Designing a minibinder against FliT

The target is FliT from Scandinavium goeteborgense: MDNAVVVQLEELLTRNHTLFELAEQEAWDVFADEVEAYSARLKTMVDVDFTHLESTEREMAAQLLETLLIQDARLRQCIQARLNTLSGEMSSLRKNRRSAHAYTAV

The starting binder, 80 residues long, is: EEEEEEEEEEEALETVREAQRLADLADEMFEIKMGLLTNVLGGGGDRVEKLVDELEKLSRETGRALREILEDADDDDDDD

Here is the predicted structure of the unmutated complex.
């Protein structure tokens, strides 16, 4: 009955693993969609009351949340990798624009 | 020429929107996970404090990357 919190946290860990795989595959459109789904699942947990859990379940939840926070560092590195590719896209767009301006502005 | 400039501006806006969305989601997820861990532990310990410090550093790095993308977009506006 009260194990729903632990199950939800374990699901989030599984979704983390999916996100890491998507970033490794550079499947960025799917990655962005999965990040949004992951965030929505997290939001369902914002109001969880841990004080009503048995001490064993609360300890398990704490360990899972620590793992999720450790994995958050890797998740941010995945997001940073995507931002790096977007930065390259902006640089390419700007290079193309400068070439067009130089030709037409004279 | 006008059509090419409009297409490039639209692509730049889409790039900025995606970067903004991802940066916002990263910050939101971090804050939710922080709040949940703080609630379950009833406050911070040394282990929690170290994790928070590392993640705050990564959050600042994400913000810098987003600002660089936004600055590239502003340079395009200044030339027009």
């Amino acid at each position: 009955m009260d194990n729903a919190v632990v199950v939800q946290l374990e699901e989030l860990l599984t979704r983390n693993h999916t996100l890491f795989e998507l970033a490794e595959q550079e499947a960025w459109d799917v990655f962005a969609d999965e990040v949004e789904a992951y965030s929505a699942r997290l939001k369902t947990m914002v109001d969880v009351d841990f004080t009503h859990l048995e001490s064993t379940e609360r300890e398990m939840a704490a360990q899972l949340l620590e793992t999720l926070l450790i994995q958050d560092a890797r998740l941010r590195q995945c997001i940073q990798a995507r931002l790096n590719t977007l930065s390259g896209e902006m640089s390419s767009l700007r290079k193309n624009r400068r070439s067009a301006h130089a030709y037409t502005a004279v | 020429e006008e059509e090419e400039e409009e297409e490039e501006e639209e692509e730049a806006l889409e790039t900025v929107r995606e970067a903004q969305r991802l940066a916002d989601l990263a910050d939101e997820m971090f804050e939710i996970k922080m709040g949940l861990l703080t609630n379950v532990l009833g406050g911070g310990g040394d282990r929690v404090e170290k994790l928070v410090d590392e993640l705050e550093k990564l959050s600042r790095e994400t913000g810098r990357a987003l600002r660089e993308i936004l600055e590239d977009a502003d340079d395009d506006d200044d030339d027009d």

The binder lays two helices along a largely helical site. On the target, Leu42, Met45, Val46, Phe50, Leu65 and Leu69 form a nonpolar patch, with Val35 and Tyr38 alongside, while Leu83, Leu86 and Met90 form a nonpolar strip further along. Charged target residues, including Lys43, Asp72 and Arg76, also face the binder.

All structures and effects on binding described here are computed predictions, and none comes from a laboratory measurement. Each candidate is made from the baseline, the best design so far. Mutations are always in the binder, and the residues they contact are the target's.

Q: Candidate 1 carries p.Glu11Gln and p.Leu36Phe. Glu11 rests on target Leu93, and Leu36 on Met45, Phe50 and Leu65. How does it fare?

A: It scores about level with the baseline, which stays. Gln11 keeps its contact, and Phe36 adds target Leu42, although binder Leu37 leaves target Leu65. The patch seems to accommodate a ring without net benefit.

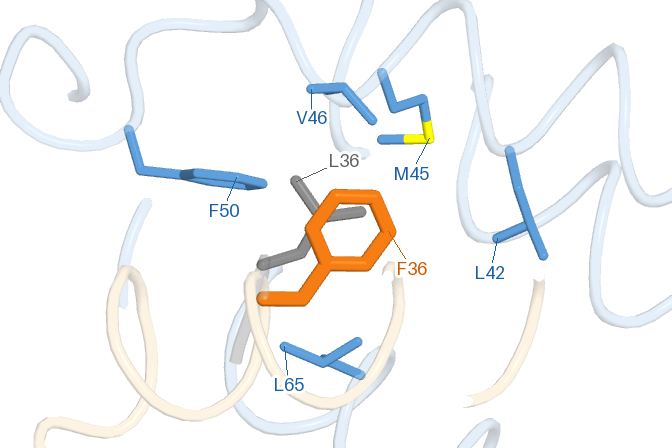
The p.Leu36Phe site, with the old side chain gray, the new one orange, and target residues including Leu42, Met45 and Phe50 blue. In every panel, a dashed line is a polar contact in that particular model; the text goes by what most predictions agree on, which may be fewer bonds.

Q: Candidate 2 combines p.Ala19Pro, p.Glu28Arg and p.Met29Arg in the first helix. Ala19 grazes target Leu83 and Leu86, Glu28 bonds to Ser39 and Lys43, and Met29 nestles among Val35, Tyr38, Ser39, Leu42 and Leu75. What happens?

A: It scores far below the baseline, and no reliable placement emerges from which to read contacts. Proline may disrupt the helix, Arg28 may repel target Lys43, and Arg29 may bury a charge, but these effects cannot be separated.

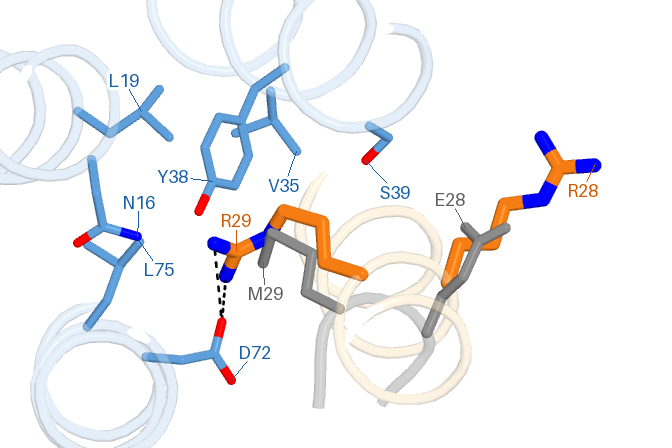
The p.Met29Arg and p.Glu28Arg sites, with target Val35, Tyr38, Ser39 and Leu75.

Q: Binder Ile32 lies against target Leu42, Lys43 and Val46, while loop residue Leu41 brushes Ala62. What do p.Ile32Val and p.Leu41Phe do in candidate 3?

A: The score is about the same, and the baseline stands. The shorter Val32 loses target Val46, while Phe41 settles onto Ala62, so small packing changes may cancel.

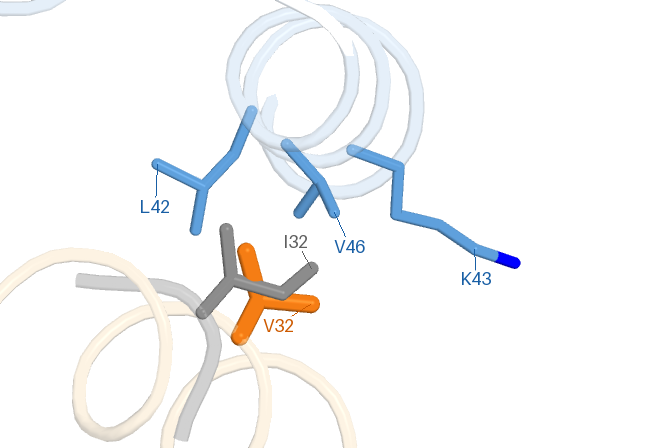
The p.Ile32Val site, with target Leu42, Lys43 and Val46.

Q: Candidate 4 makes p.Lys33Leu and p.Thr62His. Lys33 lies along target Leu42 and Leu69, with a hydrogen bond to Tyr38 and a salt bridge to Asp72. Thr62, in the second helix, hardly reaches target Arg76, Gln80 and Leu83. What is the result?

A: It scores above the baseline and replaces it. Leu33 gives up the polar bonds and sits against target Leu42, Leu68, Leu69 and Asp72, while His62 hydrogen-bonds to Gln77. These leucine-rich surroundings plausibly suit a nonpolar residue at 33, which avoids the cost of stripping water from a charge, though either mutation could be responsible.

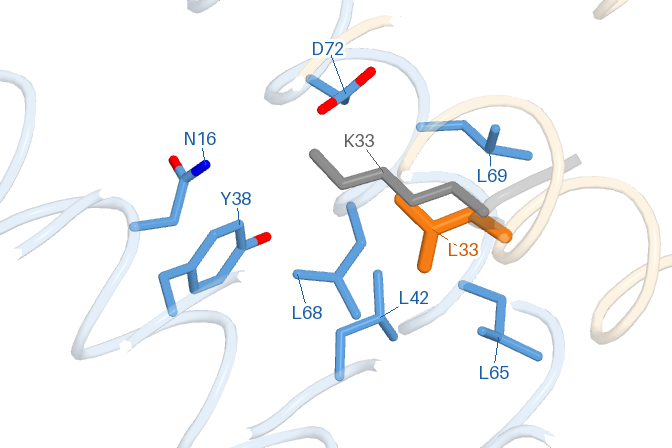
The p.Lys33Leu site, with target Tyr38, Leu42, Leu68, Leu69 and Asp72.

Q: Candidate 5 carries p.Glu9Gln, p.Thr15Glu and p.Arg21Lys. Glu9 forms salt bridges with target Arg94 and Arg97, Thr15 touches Leu86, and Arg21 pairs with Glu36. Where does it land?

A: It roughly ties with the baseline and is not kept. Gln9 loses its bridges, Glu15 gains one to target Arg82 but nears the like-charged Glu89, and Lys21 preserves the pairing. These electrostatic changes may offset one another.

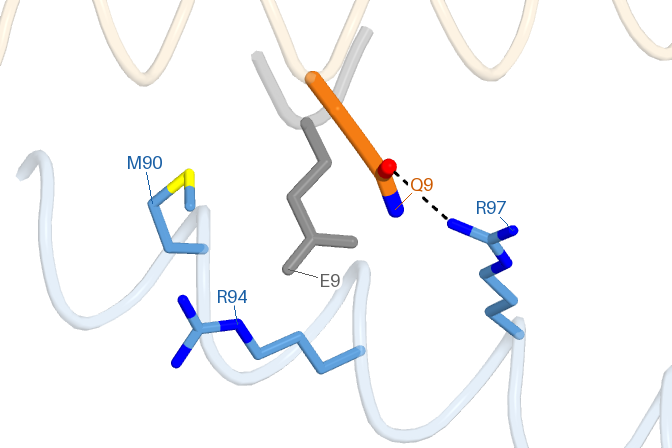
The p.Glu9Gln site, with target Met90, Arg94 and Arg97.

Q: What follows from p.Glu5Lys, p.Glu9Tyr and p.Asp27Ile in candidate 6? Glu5 skims target Arg97, Glu9 pairs with Arg94 and Arg97, and Asp27 pairs with Arg76.

A: The score hardly moves, so the baseline stays. Lys5 meets target Asn96, Tyr9 spreads over Met90, Leu93, Arg94 and Arg97, and Ile27 loses the salt bridge. New packing, and a bridge from binder Glu6 to target Arg97, may compensate for the lost pairs.

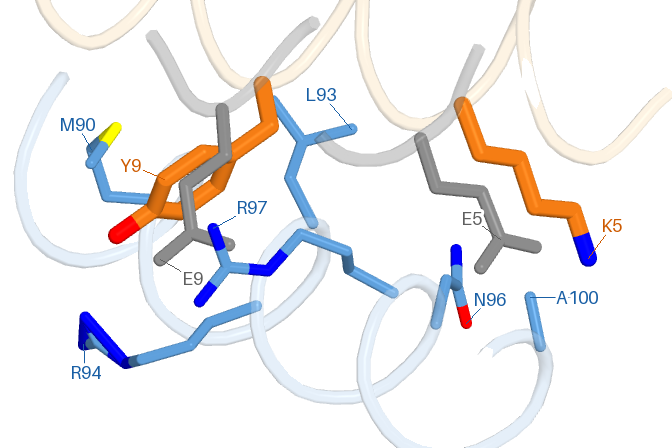
The p.Glu9Tyr and p.Glu5Lys sites, with target Met90, Leu93, Arg94, Asn96 and Arg97.

Q: Candidate 7 makes p.Thr15Ile and p.Leu33Phe. Thr15 touches target Leu86, and Leu33 meets Leu42, Leu68, Leu69 and Asp72. How does it compare?

A: Scoring above the baseline, it becomes the new one. Ile15 extends to target Glu89 and Met90, and Phe33 keeps the same neighbors with a larger side chain. Both may bury more nonpolar surface, but the binder also shifts and its Glu8 pairs with target Arg94, so the cause is not isolated.

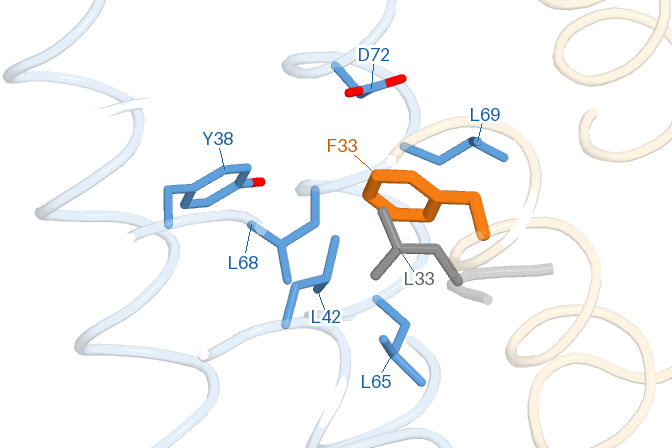
The p.Leu33Phe site, with target Leu42, Leu68, Leu69 and Asp72.

Q: Candidate 8 combines p.Ala19Lys, p.Leu25Asn and p.Ala73Lys. Ala19 grazes target Leu83 and Leu86, Leu25 covers Ala32, Val35 and Glu36, and Ala73 touches Met90 and bonds through its backbone to Arg94. What happens?

A: It scores far below the baseline. Lys19 hydrogen-bonds to target Ser87 and Asn25 to Ser39, while Lys73 holds no lasting contact. The new bonds probably fail to repay the lost packing and the placement of polar groups against nonpolar surface.

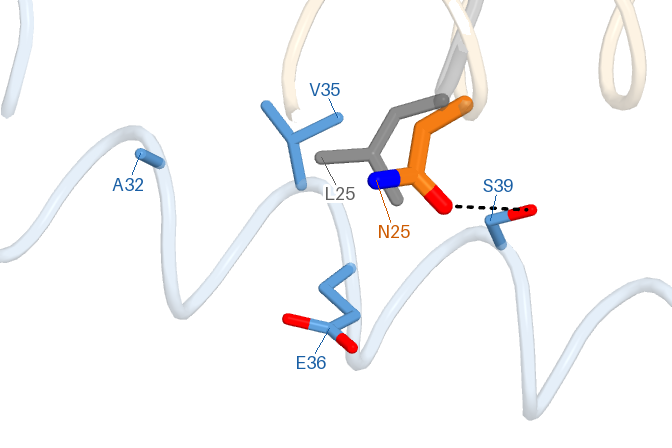
The p.Leu25Asn site, with target Ala32, Val35, Glu36 and Ser39.

Q: Candidate 9 carries p.Leu13Arg, p.Leu36Ile and p.Leu51Val. Leu13 has no consistent partner, Leu36 now meets target Leu42, Met45 and Val46, and Leu51 touches Ile70. How does it fare?

A: It scores about even, leaving the baseline in place. Arg13 still has no partner, Ile36 adds target Leu65, and Val51 adds Leu69. The contacting positions remain aliphatic, which may explain the tolerance.

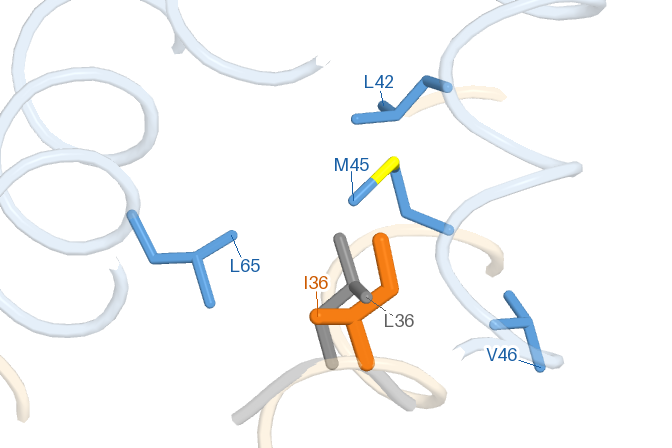
The p.Leu36Ile site, with target Leu42, Met45, Val46 and Leu65.

Q: Candidate 10 pairs p.Leu36Ile with p.Leu55Ile. Leu36 sits on the same patch, while Leu55 touches target Ala73 and bonds through its backbone to Arg76. What is the outcome?

A: It comes out about level and is not kept. Ile36 again adds target Leu65, and Ile55 lies against Leu69, Asp72, Ala73 and Arg76. Touching more residues does not by itself improve predicted binding.

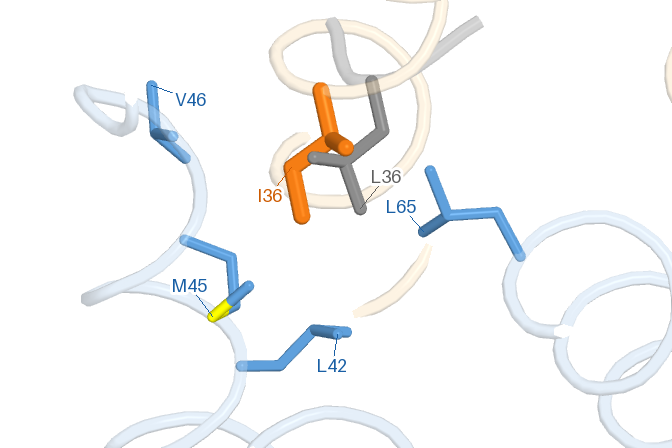
Target Leu42, Met45, Val46 and Leu65 around p.Leu36Ile.

Q: Candidate 11 makes p.Ile32Leu, p.Leu41Gly and p.Leu58Gln. Ile32 meets target Ser39, Leu42 and Lys43, Leu41 rests on Ala62 and Leu65, and Leu58 on Ala73, Arg76 and Gln77. Where does it land?

A: It scores above the baseline, and all three mutations carry forward. Leu32 additionally reaches target Val46, Gln58 hydrogen-bonds to the backbone of Ala73, and Gly41 loses contact. Binder Glu28 also regains its bridge to target Lys43. Leucine's shape, the new bond or a more flexible loop could each contribute.

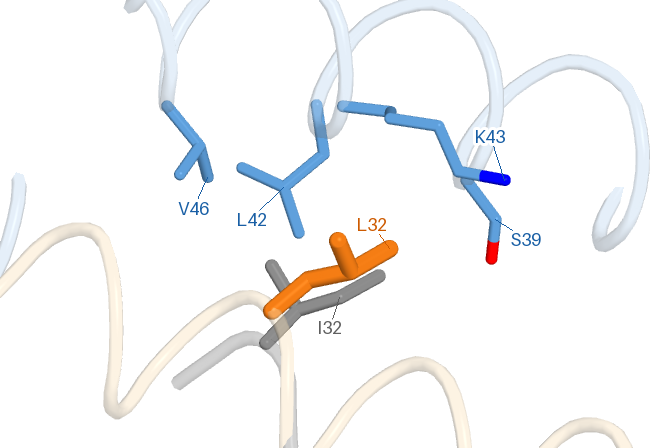
The p.Ile32Leu site, with target Ser39, Leu42, Lys43 and Val46.

Q: Binder Leu36 now touches target Met45, Val46, Phe50 and Leu65, while binder His62 lies by Arg76, Ile79 and Leu83 and hydrogen-bonds to Gln80. What do p.Leu36Tyr and p.His62Leu do in candidate 12?

A: Together they score below the baseline. Tyr36 hydrogen-bonds to the target backbone but loses Phe50, and Leu62 loses Arg76 and the side-chain bond to Gln80. Since phenylalanine at 36 is tolerated in candidate 1, the hydroxyl or the missing histidine seems a likelier cause than ring size.

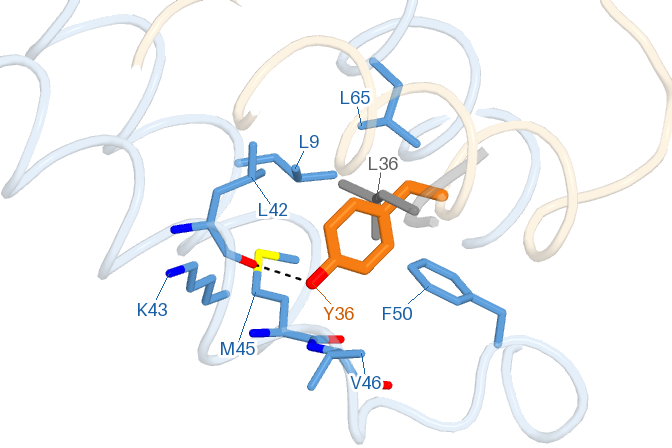
The p.Leu36Tyr site, with target Leu42, Met45, Val46 and Phe50.

Q: Candidate 13 carries p.Leu36Met and p.Ala65Gln. Leu36 has those same partners, and Ala65 sits on target Leu83. How does it compare?

A: This one scores below the baseline. Met36 retains only target Met45 and Val46, while Gln65 hydrogen-bonds to Asn84 and the backbone of Gln80. Reduced coverage of the nonpolar patch may outweigh those bonds, or position 65 may suit a small residue.

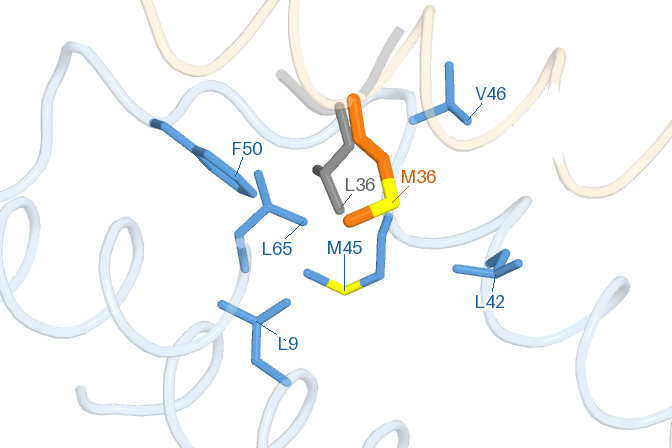
The p.Leu36Met site, with target Met45, Val46, Phe50 and Leu65.

Q: Candidate 14 combines p.Glu5Ile, p.Leu32Arg and p.Ala73Arg. Glu5 has no regular partner, Leu32 meets target Ser39, Leu42, Lys43 and Val46, and Ala73 contacts Met90 and Arg94. What happens?

A: The combination scores far below the baseline. Ile5 grazes target His101, and Arg73 keeps alanine's contacts. Arg32 bonds to target Ser39 but loses Val46 and approaches Lys43, whose bridge to binder Glu28 disappears. Charge repulsion is a plausible contributor.

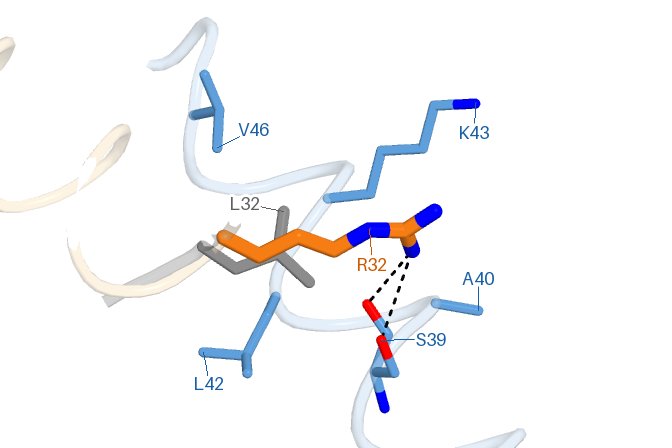
The p.Leu32Arg site, with target Ser39, Leu42, Lys43 and Val46.

Q: Candidate 15 makes p.Glu28Ser, p.Leu55Val and p.Ala65Glu. Glu28 pairs with target Lys43, Leu55 rests on Asp72 and Ala73, and Ala65 on Leu83. What is the result?

A: It scores far below the baseline. Ser28 loses contact, Val55 trades target Asp72 for Arg76, and Glu65 bonds to Ser87 while lying against Leu83. The missing salt bridge and a charge beside the nonpolar strip may both be costly.

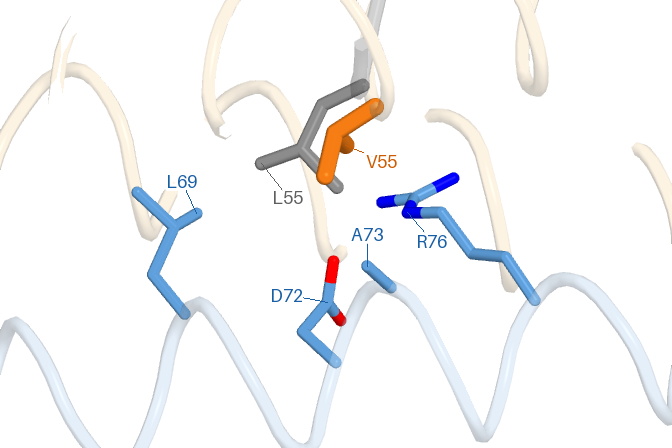
The p.Leu55Val site, with target Leu69, Asp72, Ala73 and Arg76.

Q: Candidate 16 carries p.Met29Tyr, p.Leu36Tyr and p.Asp72Lys. Met29 touches target Val35 and Tyr38, Leu36 covers the patch around Phe50, and the binder's own Asp72 bonds to target Ser91 and Arg94. How does it fare?

A: Its score falls far below the baseline. The binder shifts, with Tyr29 adding target Leu19 and Leu42, Tyr36 reaching Gln8 and Leu12 while leaving Phe50 and Leu65, and Lys72 losing contact. The two rings may be too bulky for the previous arrangement.

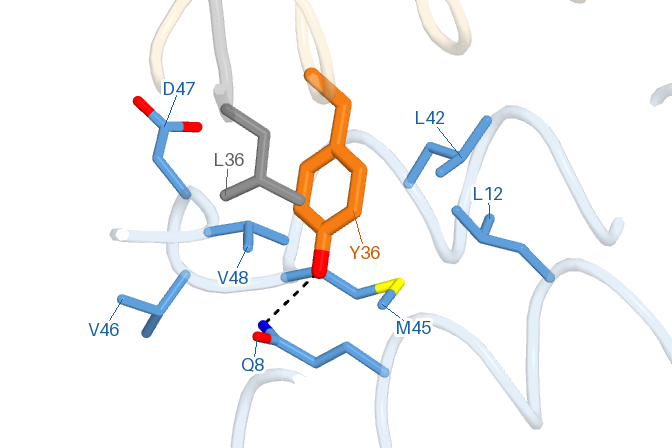
The p.Leu36Tyr site, with the old binder overlaid on the new placement, beside target Gln8, Leu12, Leu42 and Met45.

Q: Candidate 17 makes p.Leu25Met and p.Glu61Gln. Leu25 covers target Ala32, Val35 and Glu36, and Glu61 brushes Gln80. How does it compare?

A: It scores below the baseline. Met25 trades target Glu36 for Phe31, while Gln61 remains peripheral. Binder Met29 loses target Val35 and binder Phe33 loses Tyr38, suggesting that methionine at 25 unsettles nearby packing.

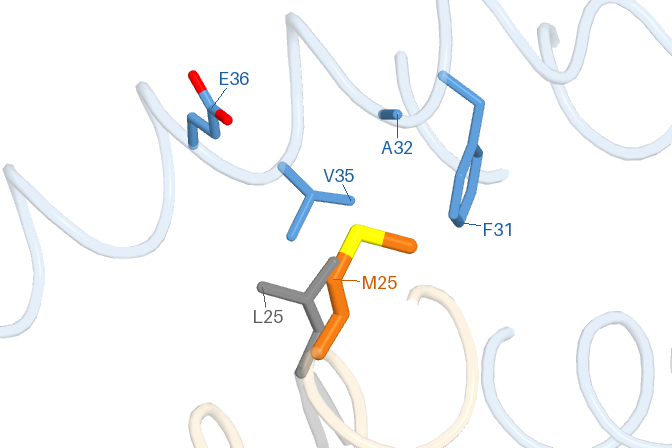
The p.Leu25Met site, with target Phe31, Ala32, Val35 and Glu36.

The best design overall is candidate 11, which scores far above the start and has a confidently predicted interface. Relative to the start it carries p.Thr15Ile, p.Ile32Leu, p.Lys33Phe, p.Leu41Gly, p.Leu58Gln and p.Thr62His.

Its sequence is: EEEEEEEEEEEALEIVREAQRLADLADEMFELFMGLLTNVGGGGGDRVEKLVDELEKQSREHGRALREILEDADDDDDDD

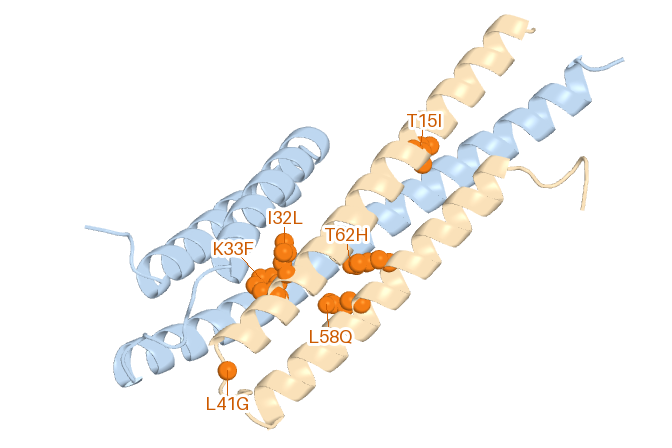
The whole final complex, with the target pale blue, the binder pale orange and side chains that differ from the start as orange spheres.

Because every candidate changes several positions, preferences at any one are inferred. The predictions favor a nonpolar face on the binder's first helix: Ile15 against target Leu86 and Met90, Leu25 and Met29 around Val35, and Leu32, Phe33 and Leu36 across the patch around Leu42 and Leu65. They also favor polar support, with binder Glu28 pairing with target Lys43, Gln58 bonding to the backbone of Ala73, and His62 to Gln80. Alanine appears to suit binder positions 19, 65 and 73, and loop position 41 needs no large side chain.

The predictions disfavor designs with proline within the first helix, positive charge at binder positions 28, 29 or 32, asparagine or methionine at 25, and tyrosine at 29 or 36. Position 36 tolerates isoleucine and phenylalanine in earlier baselines, whereas the design with methionine there scores lower. Above all, they favor hydrogen bonds that supplement the nonpolar packing over those gained at its expense.